Side-chain swaps in a nanobody modeled against a bacterial UPF0033 protein

The target is a bacterial UPF0033 domain-containing protein: MNEETKSGEVVDARGMYCPGPLMELIKTIQLKPVGTVLSVLSTDEGSVKDIPAWIQKVGQVHVGTEKKDGYWDVTVKKVK

The starting binder is a nanobody: QVQLQESGGGLVQAGGSLRLSCAASGNISNAVLIGWYRQAPGKEREFVAGIISEPFDTYADSVKGRFTISRDNAKNTVYLQMNSLKPEDTAVYYCAVIGESVSYTGGYLAYWGQGTQVTVSS

Structure prediction before any mutation:
């Protein structure tokens, strides 16, 4: 239904090293319409800090970061 | 077509500093990342530092606080200031420009310099 559970699009960057996960986010978010919610999956610890910092710098919304089993899920909402 | 030429490598004692330069020719205005990678013997090439297109500097964890990337757009040149060098920083350092996707399912077009050797003695 539309209860707004995590149903957005996924950018699977697990296995990539810095700056790979961030670069995949940048490429993908440019192609999506405003309002899109993206989850970036990463096993790279540096990216867990770089991705939210980049999101804030470019004026998008960092929805949250969740540690999963063996990777991080960083969620961003495109607002502009 | 992009051509990259690194300079500034050399031999330095641990704790020392070096500044690498990368002169670019050609159009790099559409690059997603302009930066530095390095490769030690027997190891894979690894990321060191980069400037992402929305000016955003990013660094490998192993060099944070010791290395600083910068660029001079008027000179089409990227610099890597390396301080507090350690023997594990010994590698060939490559300048890289990583551009937009190519036609092959979204792969990146990358341009590389010939590399400059950095050797840090203990």
């Amino acid at each position: 239904m539309n209860e707004e559970t995590k149903s957005g699009e996924v950018v699977d960057a697990r296995g990539m090293y810095c700056p790979g996960p961030l670069m995949e986010l940048i490429k993908t978010i440019q192609l999506k319409p405003v309002g899109t919610v993206l989850s970036v999956l990463s096993t790279d610890e540096g990216s867990v800090k770089d991705i939210p910092a980049w999101i804030q710098k470019v004026g998008q919304v960092h929805v949250g970061t969740e540690k999963k089993d063996g990777y991080w899920d960083v969620t961003v909402k495109k607002v502009k | 077509q992009v051509q990259l030429q690194e300079s500034g490598g050399g031999l330095v004692q641990a704790g020392g500093s070096l500044r690498l330069s990368c002169a670019a020719s050609g159009n790099i205005s559409n690059a997603v990342l302009i930066g530095w990678y390095r490769q030690a013997p027997g190891k894979e090439r690894e990321f060191v530092a980069g400037i992402i297109s929305e000016p955003f500097d990013t660094y490998a964890d192993s060099v944070k606080g010791r290395f600083t990337i910068s660029r001079d757009n008027a000179k089409n040149t990227v610099y890597l200031q390396m301080n507090s060098l350690k023997p594990e920083d010994t590698a060939v350092y490559y300048c890289a420009v990583i551009g937009e996707s190519v036609s092959y399912t979204g792969g990146y077009l990358a341009y590389w310099g010939q590399g400059t050797q950095v050797t840090v003695s203990s």

The site is largely helical. One stretch of the target supplies Leu22, Met23, Glu24, Ile26 and Lys27, another supplies Asp50, Ala53, Trp54, Lys57 and Val58, and a loop adds Cys18 and Pro19. The nanobody, numbered sequentially along its chain, meets the first stretch mainly through CDR1 and CDR3, the second through CDR2, and the loop chiefly through framework Phe47.

All structures here are computed models, and all binding outcomes are predictions drawn from them rather than measurements. Each mutant is made from, and compared with, the best design so far, called the template.

With lysine in place of Leu33, tryptophan in place of Phe56 and serine in place of Tyr108, predicted binding is far worse. In the template, Leu33 rests against target Pro19 and Met23, Phe56 against Leu22, Asp50, Ala53 and Trp54, and Tyr108 against Met23 and Lys27. The mutant cannot be placed reliably, and no single swap can be blamed.

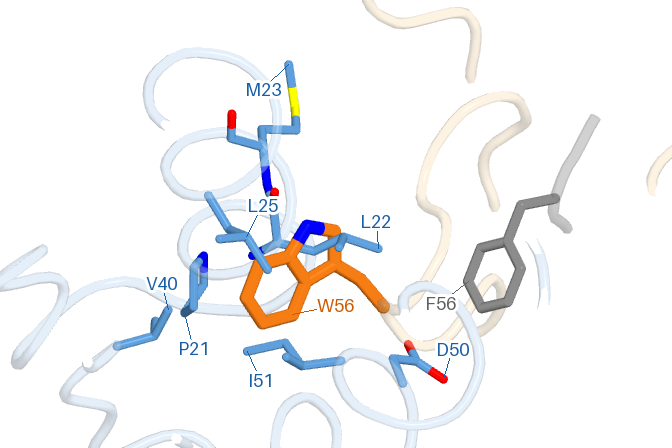
Tryptophan (orange) in place of Phe56 (gray), overlaid on the template's pose, with target residues including Leu22, Met23 and Asp50 in blue. Dashes in these pictures mark polar contacts in a single prediction; the description keeps to bonds found in a majority of the models.

The mutant with glutamate in place of Tyr108 looks like neither a better nor a worse binder in the model. The tyrosine hydrogen-bonds to target Glu24 and the Met23 backbone, whereas glutamate keeps no lasting contact. Those interactions seem dispensable in this template.

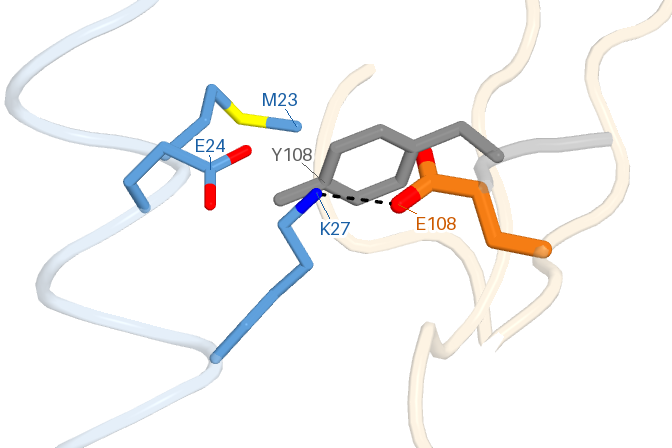
Glutamate in place of Tyr108, with target Met23, Glu24 and Lys27.

Combining valine in place of Ile52, tyrosine in place of Phe56 and leucine in place of Tyr108 is predicted to be highly unfavorable. Ile52 only grazes the target, while Phe56 lies in a largely nonpolar patch that may not welcome a hydroxyl. Without a trustworthy model of this complex, that remains conjecture.

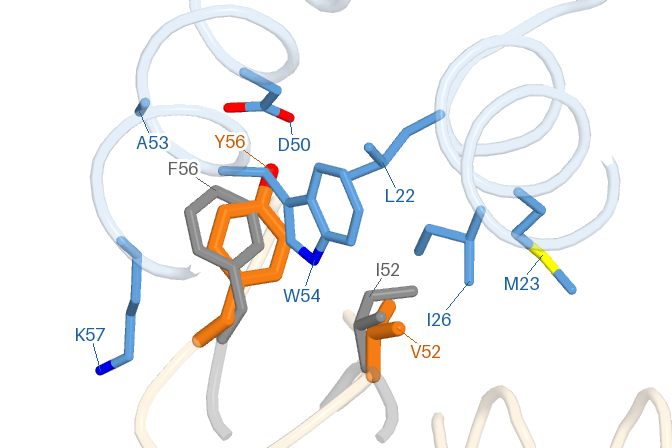
Tyrosine in place of Phe56 and valine in place of Ile52, overlaid on the template's pose, near target Leu22, Ile26 and Trp54.

For leucine in place of Phe56, valine in place of Thr58 and leucine in place of Glu100, predicted binding improves. Leu56 retains target Ala53 and Trp54, leaves Leu22 and Asp50, and reaches Lys57. The binder's Val58 lies against Asp50 where threonine formed a hydrogen bond. Position 100 makes no consistent contact in either form, and binder Pro55 loses its backbone bond to Lys57. A better nonpolar fit may outweigh the lost bonds, though the credit cannot be divided. This mutant becomes the template.

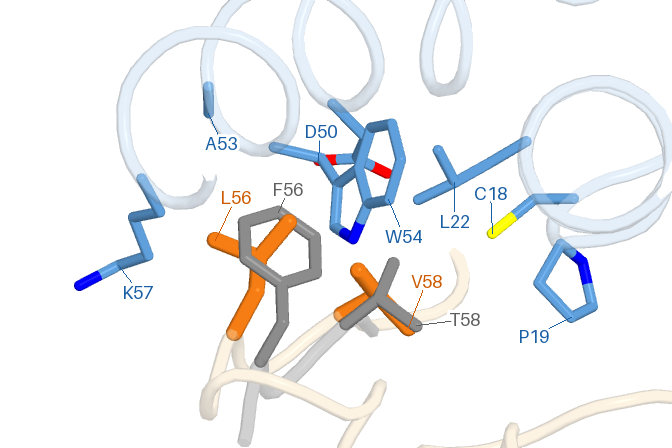
Leucine in place of Phe56 and valine in place of Thr58, with target Asp50, Ala53, Trp54 and Lys57.

With alanine in place of Val32, isoleucine in place of Leu56 and leucine in place of Gly106, the binder is expected to underperform the template badly. Val32 covers target Met23 and Ile26, and Gly106 makes a backbone hydrogen bond to Lys27. No dependable binding arrangement emerges. Trimming one side chain, reshaping another and crowding a glycine position could each contribute.

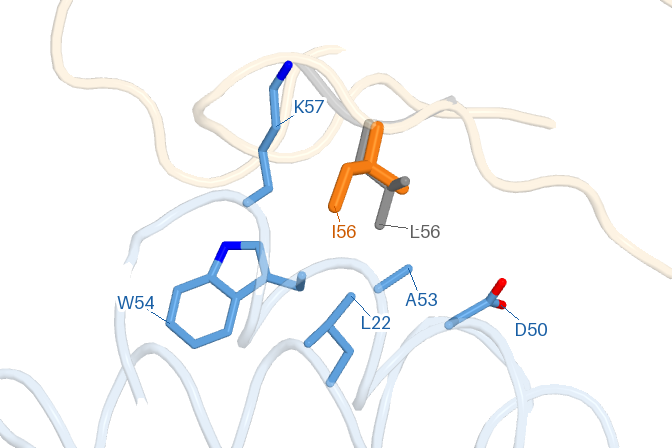
Isoleucine in place of Leu56, with target Ala53, Trp54 and Lys57.

Relative to the template, aspartate in place of Ser53 lowers predicted affinity. Serine merely brushes target Trp54, while aspartate presses against it and forms a hydrogen bond. However, binder Glu54 loses target Val58, and Leu56 loses target Ala53. The new bond apparently comes at the expense of neighboring packing.

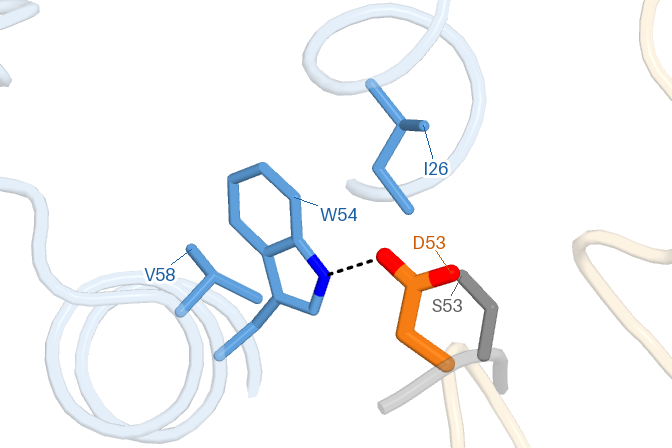
Aspartate in place of Ser53, with target Ile26, Trp54 and Val58.

Under arginine in place of Ser53, modeled binding is essentially unaffected. The residue gains a backbone hydrogen bond to target Trp54, and its neighbors keep their contacts. There seems to be room for a long, flexible side chain here, but little reward.

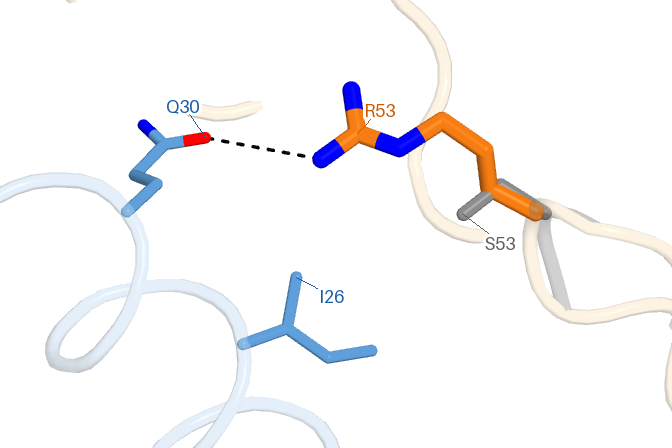
Arginine in place of Ser53, with target Ile26 and Gln30.

The mutant with lysine in place of the binder's Val58 looks like a much worse binder in the prediction. Valine sits against target Asp50, so a salt bridge might seem within reach, yet the complex no longer models convincingly. The position probably needs a compact side chain more than a complementary charge.

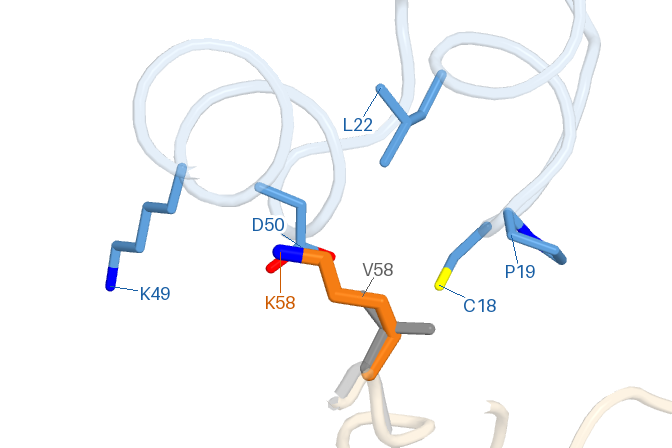
Lysine in place of binder Val58, overlaid on the template's pose, near target Pro19, Lys49 and Asp50.

Together, isoleucine in place of Leu56, phenylalanine in place of Gly107 and asparagine in place of Tyr108 are unfavorable for predicted binding. Ile56 keeps target Ala53 and Trp54 but misses Lys57. Neither new CDR3 residue engages the target, so the tyrosine's packing and bonds at Met23 and Lys27 disappear, along with the glycine's faint touch on Lys27. Either loop could account for the decline.

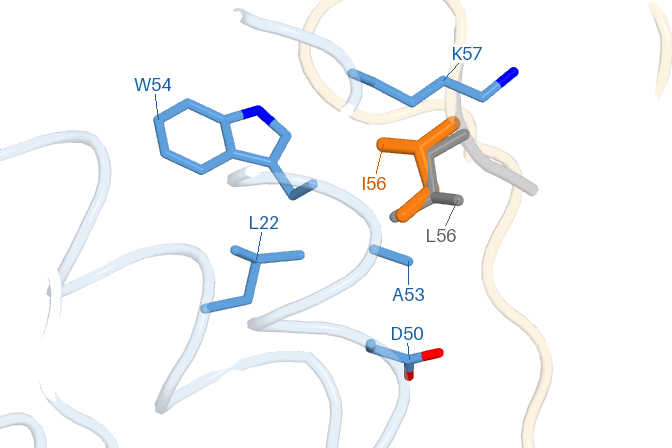
Isoleucine in place of Leu56, with target Leu22, Ala53, Trp54 and Lys57.

For proline in place of Glu54, computed binding improves. Glutamate contacts target Val58, and proline extends that contact to Lys57. On either side, binder Ser53 gains a backbone hydrogen bond to Trp54, and Pro55 recovers its bond to Lys57. Because proline restricts backbone rotation, it plausibly holds CDR2 in a shape that suits this helix. The swap is carried into the template.

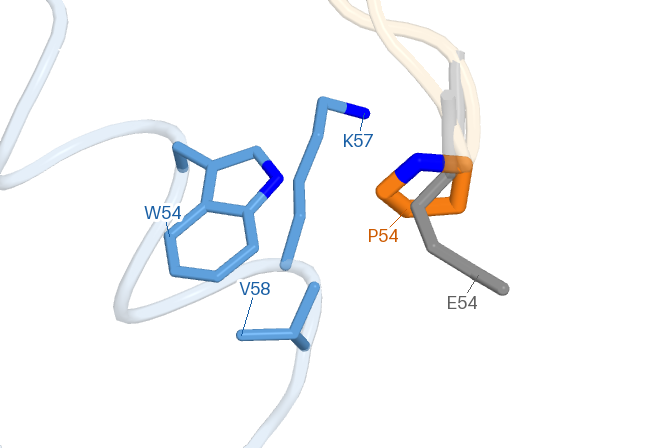
Proline in place of Glu54, with target Trp54, Lys57 and Val58.

With leucine in place of Ile52, serine in place of Tyr59 and leucine in place of Tyr104, the binder is predicted to fall far behind the template. Leu52 adds target Trp54 to the existing Leu22 contact, position 59 still just skims Cys18, and position 104 lets go of target Leu31. Binder Pro54 trades Lys57 for Trp54, Ser53 loses its backbone bond, and Tyr108 gains packing against Glu24. A shifted CDR2 may matter more than the added contacts.

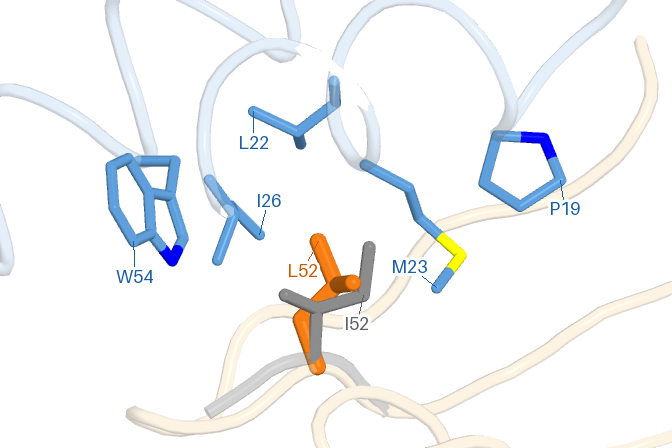
Leucine in place of Ile52, with target Leu22, Met23, Ile26 and Trp54.

Against the same baseline, glutamate in place of Ile52, phenylalanine in place of Pro54 and aspartate in place of Leu56 sharply lower expected affinity. The binder finds no credible position. Acids replace the nonpolar residues facing target Leu22, Ala53 and Trp54, where shedding water is likely to be costly, and the proline's restraint is also gone.

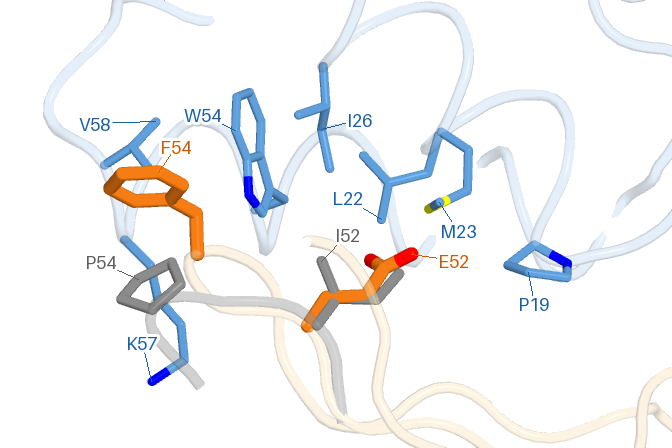
Glutamate in place of Ile52 and phenylalanine in place of Pro54, overlaid on the template's pose, near target Leu22, Trp54 and Val58.

Under asparagine in place of the binder's Val58, predicted binding is far worse. Asparagine could in principle hydrogen-bond to target Asp50, but its complex is too uncertain to interpret. Since threonine is accommodated here, polarity alone is an unlikely cause. The branching next to the backbone that threonine and valine share may be what counts.

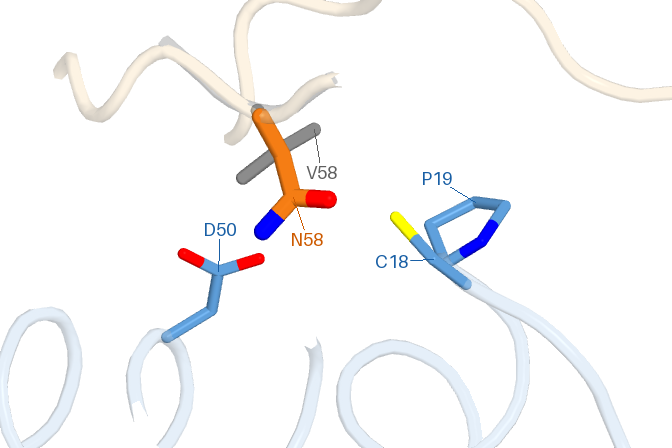
Asparagine in place of binder Val58, overlaid on the template's pose, near target Cys18, Pro19 and Asp50.

The mutant with lysine in place of Leu56 is modeled as a far poorer binder. Leucine nestles against target Ala53, Trp54 and Lys57, whereas the mutant has no well-defined placement. A positive charge is probably ill suited to a nonpolar surface bordered by another lysine.

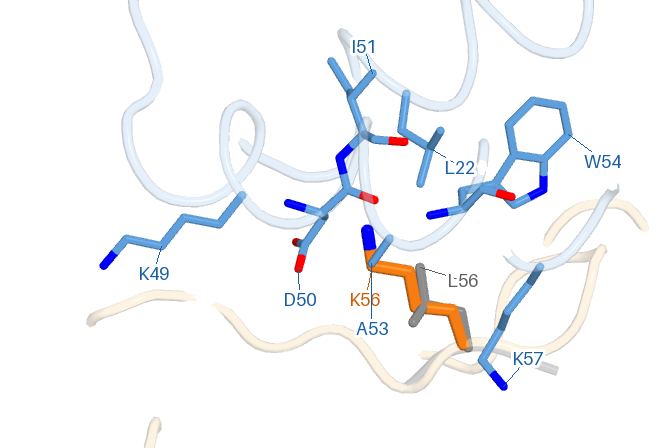
Lysine in place of Leu56, overlaid on the template's pose, near target Asp50, Trp54 and Lys57.

Introducing methionine in place of Val32, methionine in place of Pro54 and leucine in place of the binder's Val58 is strongly unfavorable in the prediction. Met32 adds target Lys27, Leu58 adds Leu22, and binder Ile52 reaches Ile26. Meanwhile, position 54 loses Lys57 and binder Leu100 slips from Lys27, which it touches in this template. The wider reach of larger side chains may not compensate for losing the proline and the compact valine.

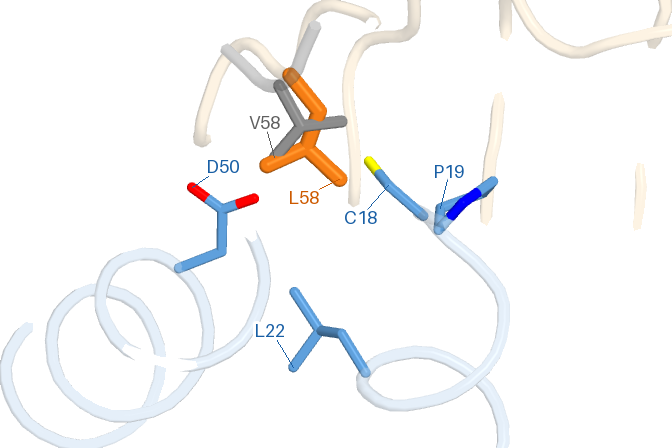
Leucine in place of binder Val58, with target Cys18, Pro19, Leu22 and Asp50.

For threonine in place of Ser53, arginine in place of Tyr59 and lysine in place of Tyr108, predicted binding deteriorates severely. Position 53 keeps its backbone bond to target Trp54, and position 59 remains marginal at Cys18. Lys108 forfeits the tyrosine's contacts with Met23 and Glu24. Glutamate drops such contacts without penalty in the starting design, so they do not readily explain a fall this large.

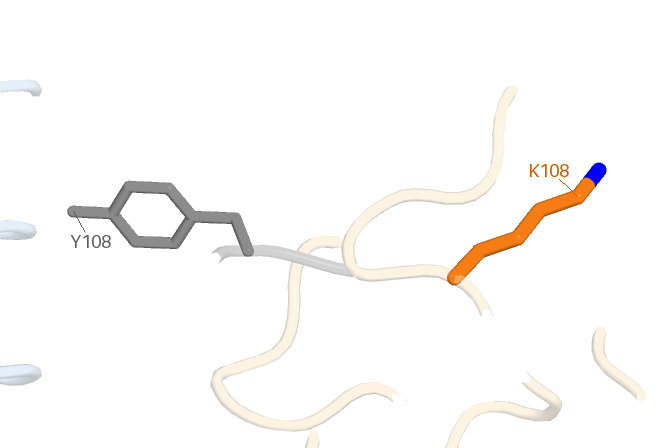
Lysine in place of Tyr108, with the template laid onto the mutant's pose and no target residue near enough to draw.

With threonine in place of Leu56, histidine in place of Tyr59 and asparagine in place of Tyr108, the binder is expected to trail the template by a wide margin. Its position on the target is unresolved. A small polar residue probably covers target Ala53 and Trp54 poorly, although the other swaps may share responsibility.

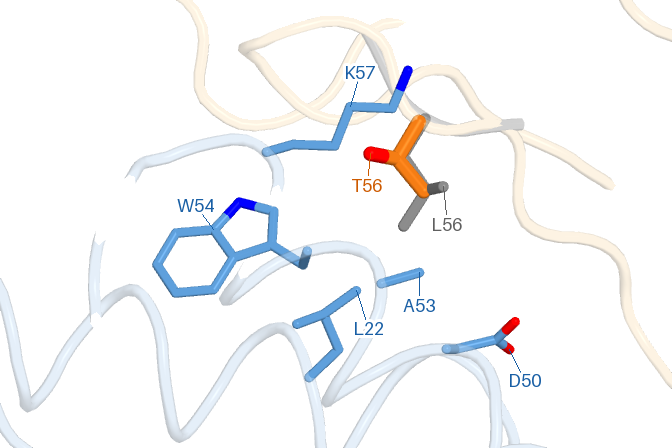
Threonine in place of Leu56, with target Ala53, Trp54 and Lys57.

Relative to the template, aspartate in place of Pro55, tyrosine in place of Val102 and alanine in place of Gly107 raise predicted affinity. Asp55 gives up the backbone bond to target Lys57 and only grazes it, though their charges are complementary. Tyr102 lies against Lys27, where valine had no stable contact, and Ala107 stays as peripheral as glycine. Binder Tyr108 exchanges its bond to Glu24 for one to the Lys27 backbone, while Pro54 loses Lys57 and Leu100 loses Lys27. The aromatic ring against the lysine's aliphatic stem is a plausible source of the gain, but it is not isolated. All three swaps are retained.

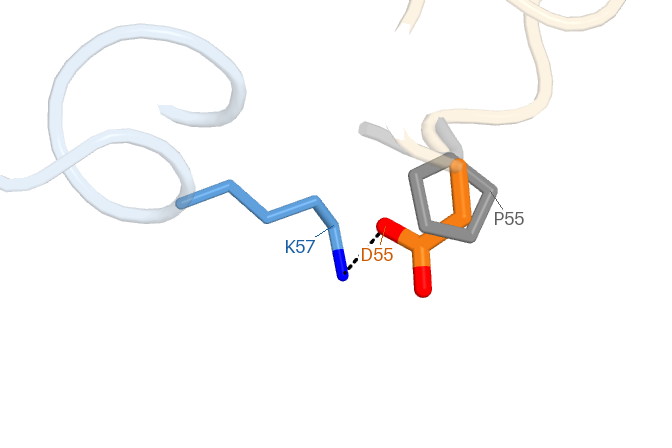
Aspartate in place of Pro55, with target Lys57.

This mutant is the best design overall, with a confidently modeled interface and far better predicted binding than the start: QVQLQESGGGLVQAGGSLRLSCAASGNISNAVLIGWYRQAPGKEREFVAGIISPDLDVYADSVKGRFTISRDNAKNTVYLQMNSLKPEDTAVYYCAVIGLSYSYTGAYLAYWGQGTQVTVSS

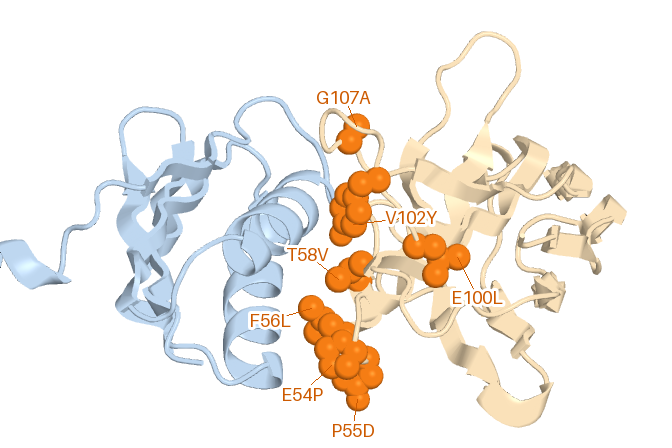
The final complex, with the target pale blue, the binder pale orange and side chains that differ from the start shown as orange spheres.

The predictions favor a binder whose CDR2 fits closely along the target helix bearing Asp50 and Trp54. They favor leucine at binder position 56 against Ala53, Trp54 and Lys57, a compact branched residue such as valine at 58 against Asp50, and proline at 54, which seems to support the backbone bond from Ser53. Around this core, the binder's Val32, Leu33, Ile52 and Ile98 give target Met23 nonpolar cover, Phe47 rests on Cys18 and Pro19, and Tyr102, Tyr108 and the Gly106 backbone engage Lys27. None of these surrounding residues is shown to be essential on its own.

The clearest things to avoid are lysine at binder position 56, lysine or asparagine at 58, and aspartate at 53. On this target, the models appear to reward a well-fitted loop and suitably sized nonpolar side chains more than extra hydrogen bonds or bulk.